The target is an antibiotic biosynthesis monooxygenase from Sulfolobaceae, or possibly one domain of it: MVSAIITYKVKSEKIKDFEEKAMAMIGLLRKNAKGLNDIKLYRNVEDFTEYIIYMEWENITELMEFPFYSYFKDIMEYGSKNVLIEKPKLRILG

The starting binder is an antibody Fv with a heavy and a light chain: VH: EVQLVESGGGLVQPGGSLRLSCAASGFIFIISLIHWVRQAPGKGLEWVAATWVASGRTTYADSVKGRFTISADTSKNTAYLQMNSLRAEDTAVYYCARDIEDTFGDIGYWGQGTLVTVSS VL: DIQMTQSPSSLSASVGDRVTITCRASQSIGYWVAWYQQKPGKAPKLLIYSDSRLQSGVPSRFSGSRSGTDFTLTISSLQPEDFATYYCQQDDIPLTFGQGTKVEIK

Predicted structure:
């Protein structure tokens, strides 16, 4: 089992759009992603522009497949660039 | 410290083959996106190929598709570029490279490069 | 594929000068831009990523900015060690680089 987080910094005027896109991506991952055991969206209560998506995967190979899912790229890295302040950061926790 | 060390460059005739190696250390290899980037003498940078080491997925520049194969061996912390059907325009210094921590597409760590010369 | 058109191809400047290098992307969205410095005989070095973020260890005289599809690397006060070739790069795979800008001492 491997855990990972993705950190997002969101433009303050785009918070609602980001949350809608993130929940759509989470729904698609829950339905389609092989080896996904858990996924959750968190918001920093001290900075409402900061979010973390937490994931648990069966193994590292299945975790590293998810960047190739077209809906991940479309929703979170490329299609939502106009809602983000900076490029998302992926960190593998172990 | 992050290190990427290329080897395997040299002189080869058109139509020939070479295999480049990139020995990696100082970082977690399996979670990496490894790139090959080349630079012809006196010219700019050209991205060639990348592999997501954990999944084995690969992607290539159009100029090398069907002729070059990128791969990785996690037991040796080594990436490879198999270059077949070499042409004069493939003459370049070839860099092995890795993204900075936690991002994709921002190449923060580069090897010293290995020269490939394709000439009669 | 996203194309990066970089200008100028070369420039001459004196120590202390403000230097500006520009890239234009062929698409308005779907990528972030990085900037690299390369000295003769050396591998490139990452200066700026995510359009404007300074890489660790890079002096604050370097800055990056974006206006639409136009990207700018600025060196606020050129130093002797800044004479090099600079490349922009868009980060959507397949990656593409600008053609480079050689900054030479006058």
């Amino acid at each position: 089992m491997v855990s990972a987080i993705i950190t997002y910094k969101v433009k303050s005027e785009k918070i609602k759009d980001f949350e809608e896109k993130a929940m759509a991506m989470i729904g698609l991952l829950r339905k389609n992603a092989k080896g996904l055991n858990d996924i959750k969206l968190y918001r920093n209560v001290e900075d409402f522009t900061e979010y973390i998506i937490y994931m648990e995967w069966e193994n590292i190979t299945e975790l590293m497949e998810f960047p190739f899912y077209s809906y991940f790229k479309d929703i979170m890295e490329y299609g939502s660039k106009n809602v983000l302040i900076e490029k998302p950061k992926l960190r593998i926790l172990g | 410290e992050v290190q990427l060390v290329e080897s395997g460059g040299g002189l080869v005739q058109p139509g020939g083959s070479l295999r480049l190696s990139c020995a990696a250390s100082g970082f977690i290899f399996i979670i990496s996106l490894i790139h090959w980037v080349r630079q012809a003498p006196g010219k700019g940078l050209e991205w060639v190929a990348a592999t997501w080491v954990a999944s084995g997925r690969t992607t290539y520049a159009d100029s090398v598709k069907g002729r070059f194969t990128i791969s990785a061996d996690t037991s040796k912390n080594t990436a490879y570029l198999q270059m077949n059907s070499l042409r004069a325009e493939d003459t370049a210094v070839y860099y092995c490279a890795r993204d900075i921590e936690d991002t994709f597409g921002d190449i923060g760590y580069w090897g010293q490069g290995t020269l490939v010369t394709v000439s009669s | 594929d996203i194309q990066m058109t970089q200008s100028p191809s070369s420039l001459s400047a004196s120590v202390g000068d403000r230097v500006t290098i520009t890239c234009r992307a062929s698409q308005s969205i779907g990528y972030w831009v990085a900037w690299y410095q390369q000295k003769p005989g050396k591998a490139p070095k990452l200066l700026i990523y995510s359009d404007s973020r300074l890489q660790s260890g890079v002096p604050s005289r370097f800055s990056g900015s974006r206006s639409g599809t136009d990207f700018t690397l600025t060196i606020s006060s050129l130093q002797p060690e800044d004479f090099a070739t600079y490349y922009c790069q868009q980060d959507d795979i397949p990656l593409t680089f600008g053609q480079g800008t050689k900054v030479e001492i006058k």

Numbering runs sequentially along each chain, and binder residues are labelled heavy or light. All structures are computed, and every verdict on binding is a prediction drawn from a modelled interface.

The site has a helical part, with target I60, T61, M64, E65 and F68, which faces heavy CDR-H1 and CDR-H2. CDR-H3 meets a loop and strand around target K87, K89 and L90, while the light chain covers target K81 to K87. Each mutant is compared with the template, the best design so far.

## Mutant 1: heavy 57

R to Y at heavy position 57 ranks worse than the template. The arginine lies against target E65 and F68 and forms a salt bridge with E65. Tyrosine cannot supply that positive charge, a plausible cost, although the mutant has no reliable pose to inspect.

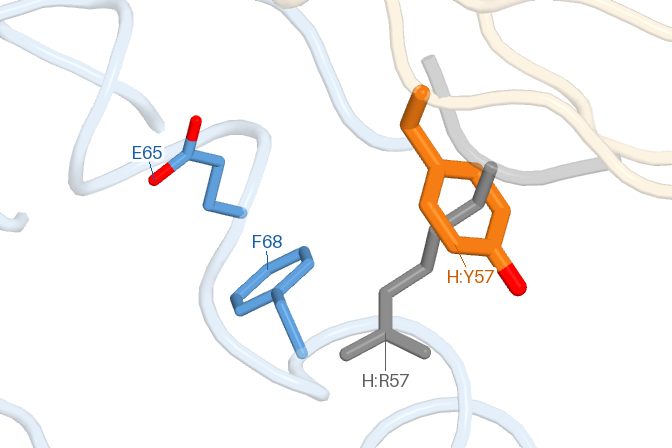
R to Y at heavy 57 near target E65 and F68, with the old side chain gray, the new one orange and target residues blue. Here and below, any dashes link polar atoms that lie close in one sampled model; the description keeps to bonds found in a majority of the models.

## Mutant 2: heavy 54, light 92

A to S at heavy position 54, with D to N at light position 92, scores far below the template. Heavy A54 touches target M64, a nonpolar neighbour that may suit a hydroxyl poorly, while light D92 has no steady contact. The mutant's placement is uncertain, and neither mutation can be singled out.

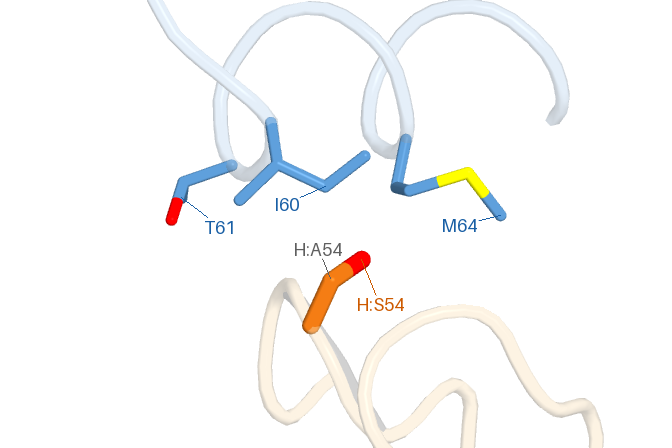
A to S at heavy 54, overlaid on the template's pose, with target I60, T61 and M64.

## Mutant 3: heavy 54 and 103

Combining A to F at heavy position 54 and T to L at heavy position 103 is expected to reduce affinity. The original residues rest on target M64 and K87, respectively. Either larger side chain might crowd the interface, but the model gives no dependable pose.

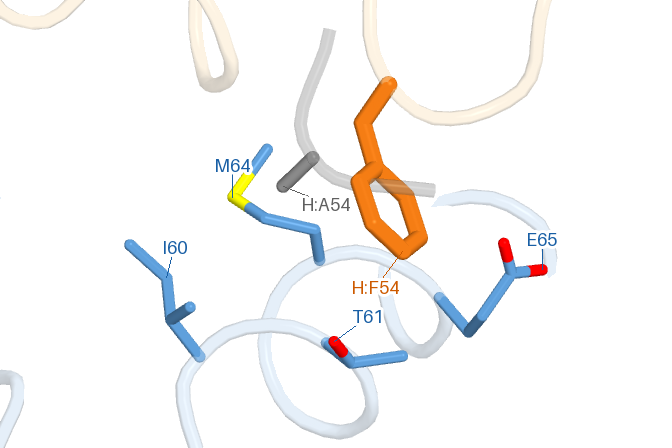
A to F at heavy 54, with target I60, T61, M64 and E65.

## Mutant 4: heavy 55, light 31

S to D at heavy position 55, with Y to E at light position 31, ranks worse. Heavy S55 sits against target E65, and light Y31 only grazes target K81. An aspartate could repel E65, though with two mutations and an unsettled pose this remains a guess.

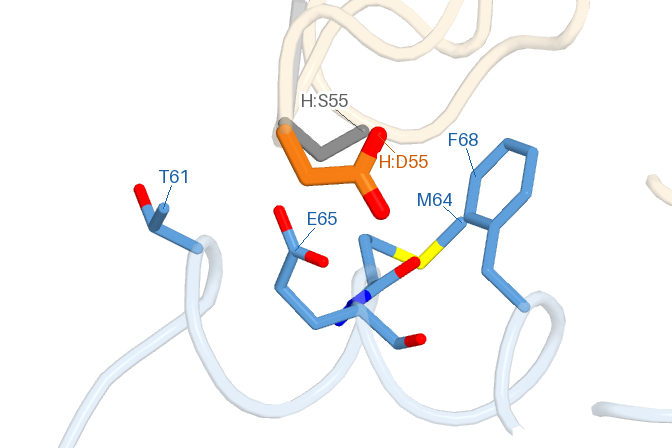
S to D at heavy 55, overlaid on the template's pose, with target T61, M64, E65 and F68.

## Mutant 5: light 50

S to T at light position 50 scores far below the template. The serine in CDR-L2 just brushes target K87, and the mutant cannot be placed with confidence. Space may be tight for a branched residue, but so faint a contact does not explain the size of the drop.

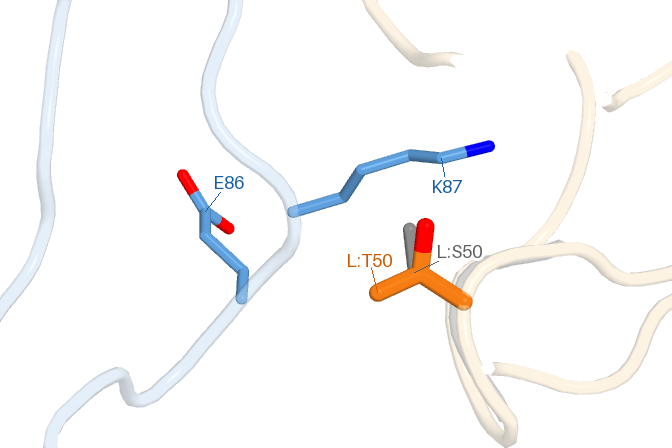
S to T at light 50, overlaid on the template's pose, with target E86 and K87.

## Mutant 6: heavy 55

S to L at heavy position 55 is expected to enhance affinity. Serine reaches only target E65, whereas leucine also meets T61, M64 and F68, probably burying more of the helix. Elsewhere, light S50 gains contact with target E86 and heavy F104 loses target L90. This mutant becomes the template.

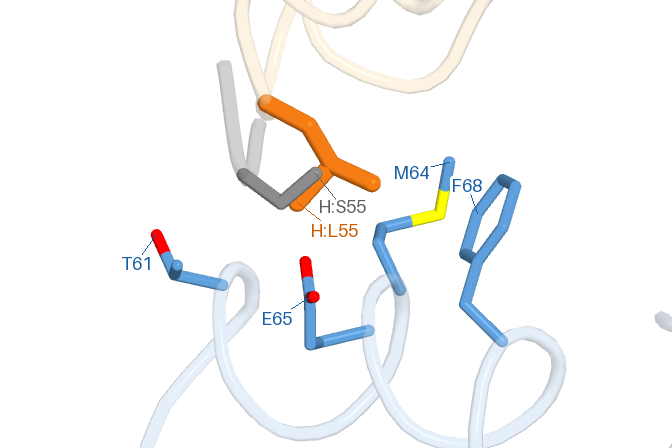
S to L at heavy 55, with target T61, M64, E65 and F68.

## Mutant 7: heavy 31 and 101

I to Y at heavy position 31, with E to D at heavy position 101, ranks far better. Tyrosine covers the same target I60 and I92 as isoleucine, and neither acid at heavy 101 holds a steady contact.

Around them, heavy A54 gains target I60 and heavy F104 gains target M64 and L90. Heavy D102 stops packing against target L90 and R91, and light S50 leaves target E86. Better nonpolar packing may explain the gain, but the credit cannot be divided. Both mutations enter the template.

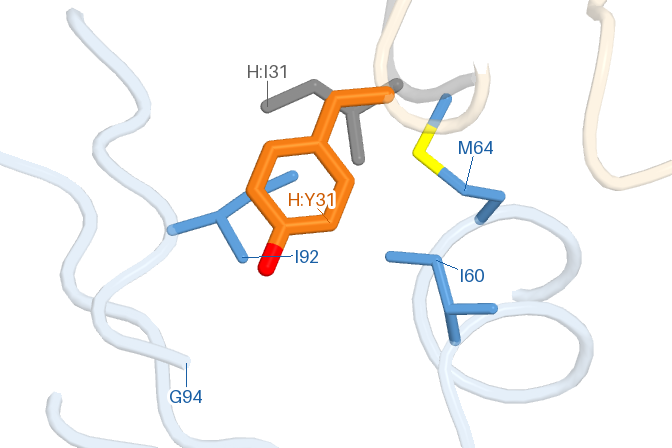
I to Y at heavy 31, with target I60, M64, I92 and G94.

## Mutant 8: heavy 55 and 103

L to N at heavy position 55, with T to S at heavy position 103, scores above the template. Asparagine trades leucine's broad packing for hydrogen bonds to target E65 and the M64 backbone. Serine hydrogen-bonds to target K87, which threonine merely touches. The heavy A54 backbone also gains a bond to target T61. These polar contacts seem to outweigh the lost packing, and both mutations are carried forward.

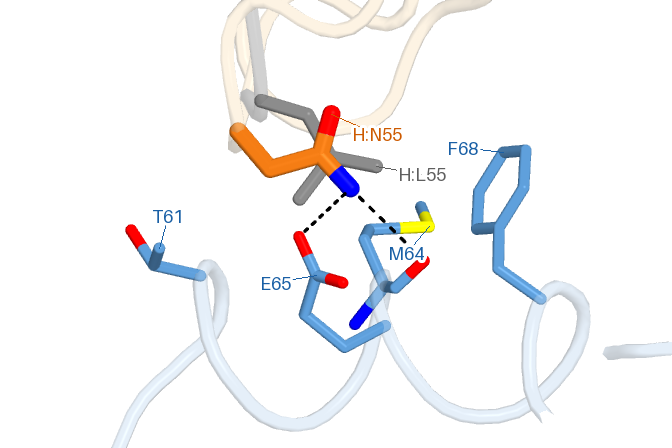
L to N at heavy 55, with target T61, M64, E65 and F68.

## Mutant 9: heavy 103

S to L at heavy position 103 ranks worse. Leucine gives up the hydrogen bond to target K87 and lies against target P67 and L90. Heavy D102 and F104 lose their hold on L90, and light S50 loses its bond to the K87 backbone. The bulkier residue appears to unseat CDR-H3.

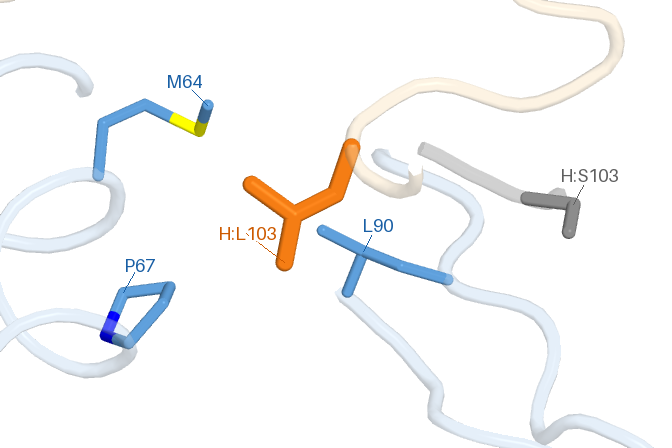
S to L at heavy 103, with the old binder overlaid on the new pose beside target M64, P67 and L90.

## Mutant 10: light 30 and 31

G to K at light position 30, with Y to G at light position 31, is expected to reduce affinity. Where light G30 barely reaches target E77, lysine forms a salt bridge, and light 31 keeps its backbone bond to target K81. However, light D51 loses its salt bridge to K81, and heavy S103 and light S50 lose their bonds to target K87. The new charge pair apparently cannot compensate.

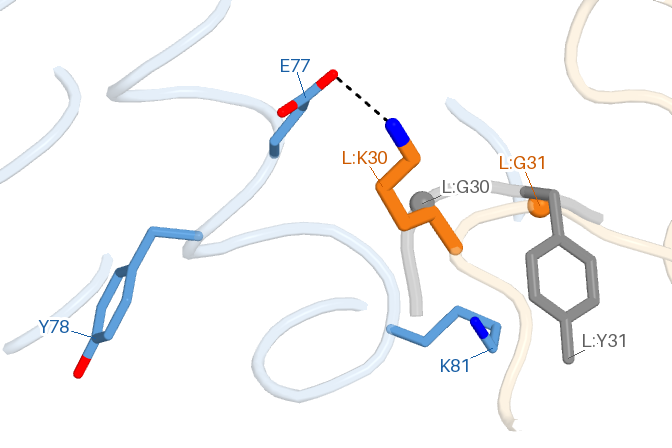
G to K at light 30 and Y to G at light 31, with target E77, Y78 and K81.

## Mutant 11: heavy 102

D to F at heavy position 102 scores far below the template. Aspartate rests against target K89 and pairs its backbone with target L90. Phenylalanine loses both interactions and settles on target M64 and L90, which heavy F104 no longer touches. The new ring seems to compete for a patch already filled.

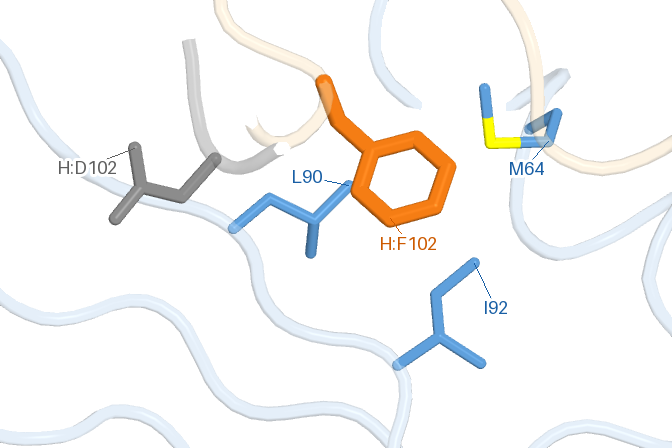
D to F at heavy 102, with the old binder overlaid on the new pose beside target M64, L90 and I92.

## Mutant 12: heavy 32

S to Y at heavy position 32 ranks about level with the template, which stays. Neither residue makes steady contact with the target, so the ring probably has nothing to offer the interface.

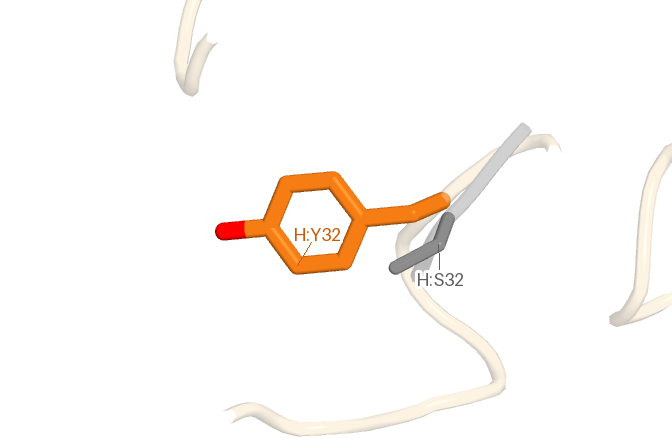
S to Y at heavy 32, with no target residue close enough to draw.

## Mutant 13: heavy 100 and 102

I to L at heavy position 100, with D to T at heavy position 102, ranks worse. Heavy 100 stays clear of the target. Threonine still bonds to the target L90 backbone, but leaves K89 for M64 and L90. Heavy F104 again loses that patch, and heavy S103 its bond to target K87. Either mutation could be shifting the loop.

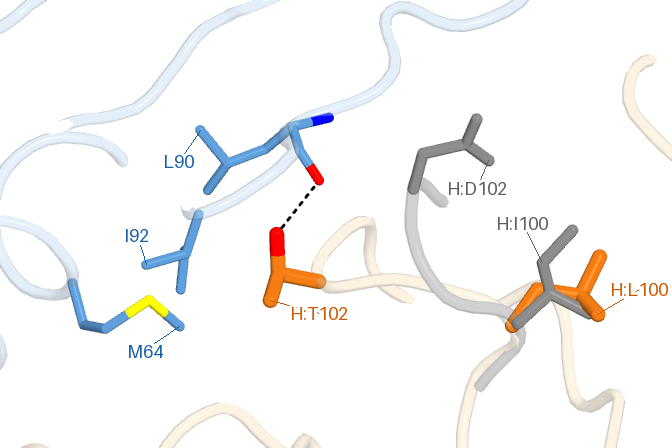
D to T at heavy 102 and I to L at heavy 100, with the old binder overlaid on the new pose beside target M64, L90 and I92.

## Mutant 14: light 53

R to T at light position 53 is expected to leave affinity about the same, and is not kept. Arginine forms a salt bridge with target E86 but also sits near the positive target K89. Threonine engages neither, so the lost attraction and relieved repulsion may cancel.

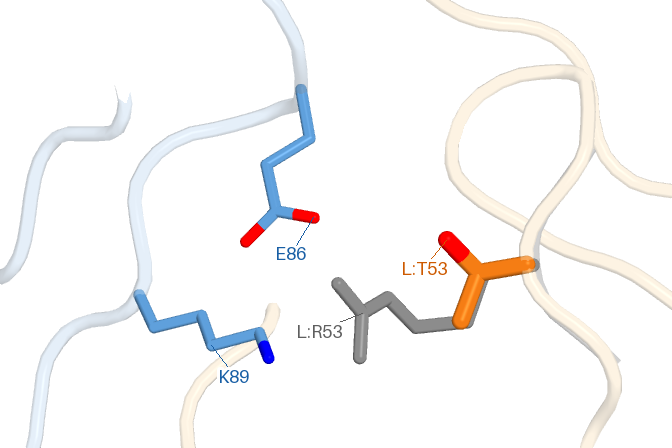
R to T at light 53, with target E86 and K89.

## Mutant 15: heavy 30 and 102

I to Y at heavy position 30, with D to E at heavy position 102, scores below the template. Tyrosine keeps target I60 and adds a hydrogen bond to target T61. Glutamate retains target K89 and the L90 backbone pairing, and adds packing on L90. These contacts do not account for the decline.

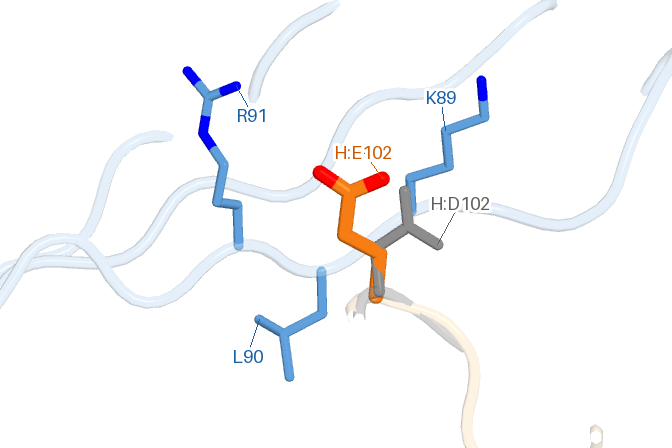
D to E at heavy 102, with target K89, L90 and R91.

## Mutant 16: heavy 57 and 106

R to I at heavy position 57, with D to E at heavy position 106, ranks far worse. Isoleucine keeps target F68 but loses the salt bridge to target E65, while glutamate preserves the one to target K87. Heavy N55 and light S50 also lose their bonds to E65 and K87, respectively. Given mutant 1, the missing arginine is a likely contributor.

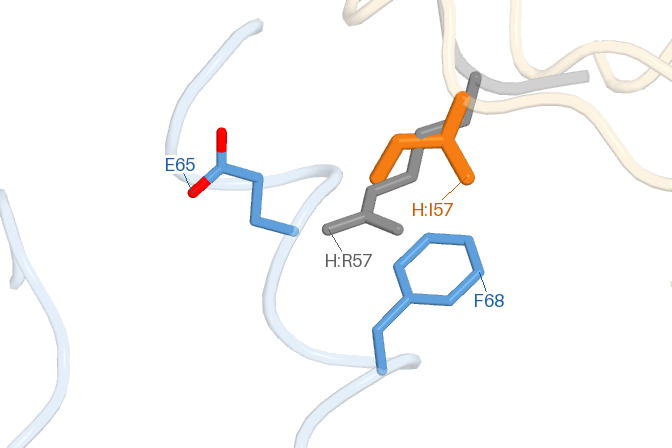
R to I at heavy 57, with target E65 and F68.

## Mutant 17: light 50

S to P at light position 50 is expected to reduce affinity greatly. Serine hydrogen-bonds to the target K87 backbone, whereas proline has no donor and makes no steady contact. Heavy S103 also loses its bond to K87, and heavy D102 and F104 lose their hold on target L90. Since threonine fares badly too, despite its hydroxyl, serine's small size may matter as well.

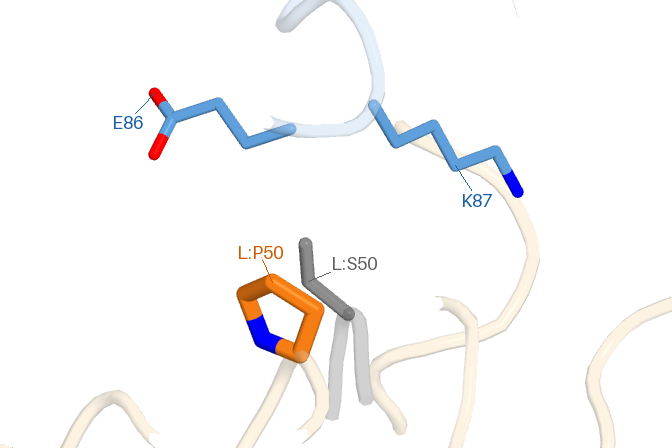
S to P at light 50, with target E86 and K87.

## What the target asks of a binder

The best design is mutant 8: VH: EVQLVESGGGLVQPGGSLRLSCAASGFIFIYSLIHWVRQAPGKGLEWVAATWVANGRTTYADSVKGRFTISADTSKNTAYLQMNSLRAEDTAVYYCARDIDDSFGDIGYWGQGTLVTVSS VL: DIQMTQSPSSLSASVGDRVTITCRASQSIGYWVAWYQQKPGKAPKLLIYSDSRLQSGVPSRFSGSRSGTDFTLTISSLQPEDFATYYCQQDDIPLTFGQGTKVEIK

It ranks far better than the start and has a confidently modelled interface. Its mutations are all heavy: I to Y at position 31, S to N at 55, E to D at 101 and T to S at 103.

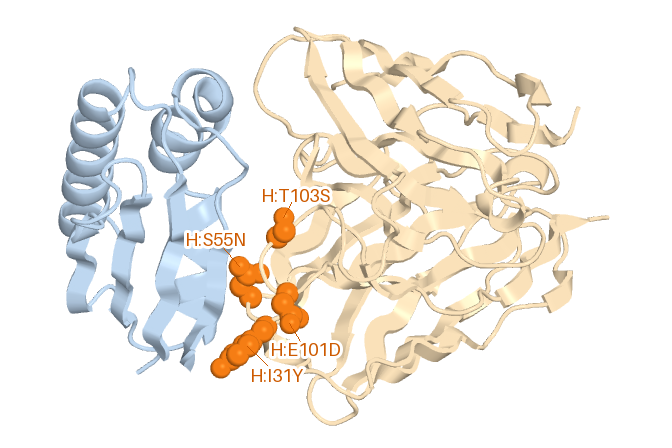
The whole final complex, with the target pale blue, the binder pale orange and side chains that differ from the start as orange spheres.

The predictions favor nonpolar cover for target I60, M64, F68, L90 and I92, supplied by heavy I30, Y31, W52, a small A54 and F104. Target E65 is best served by a positive heavy R57 and a neutral hydrogen-bond donor, heavy N55.

Target K87 is the polar hub. The favored arrangement surrounds it with two acids, heavy D106 and light D91, two small serines, heavy S103 and light S50, and the packing of light W32. Nearby, heavy D102 pairs its backbone with target L90, and light D51 meets the charge of target K81.

Heavy 32 and light 53 tolerate the changes tried. The predictions argue against removing heavy R57, replacing light S50, putting bulky nonpolar residues at heavy 102 or 103, and adding contacts at the expense of those around target K87 and L90.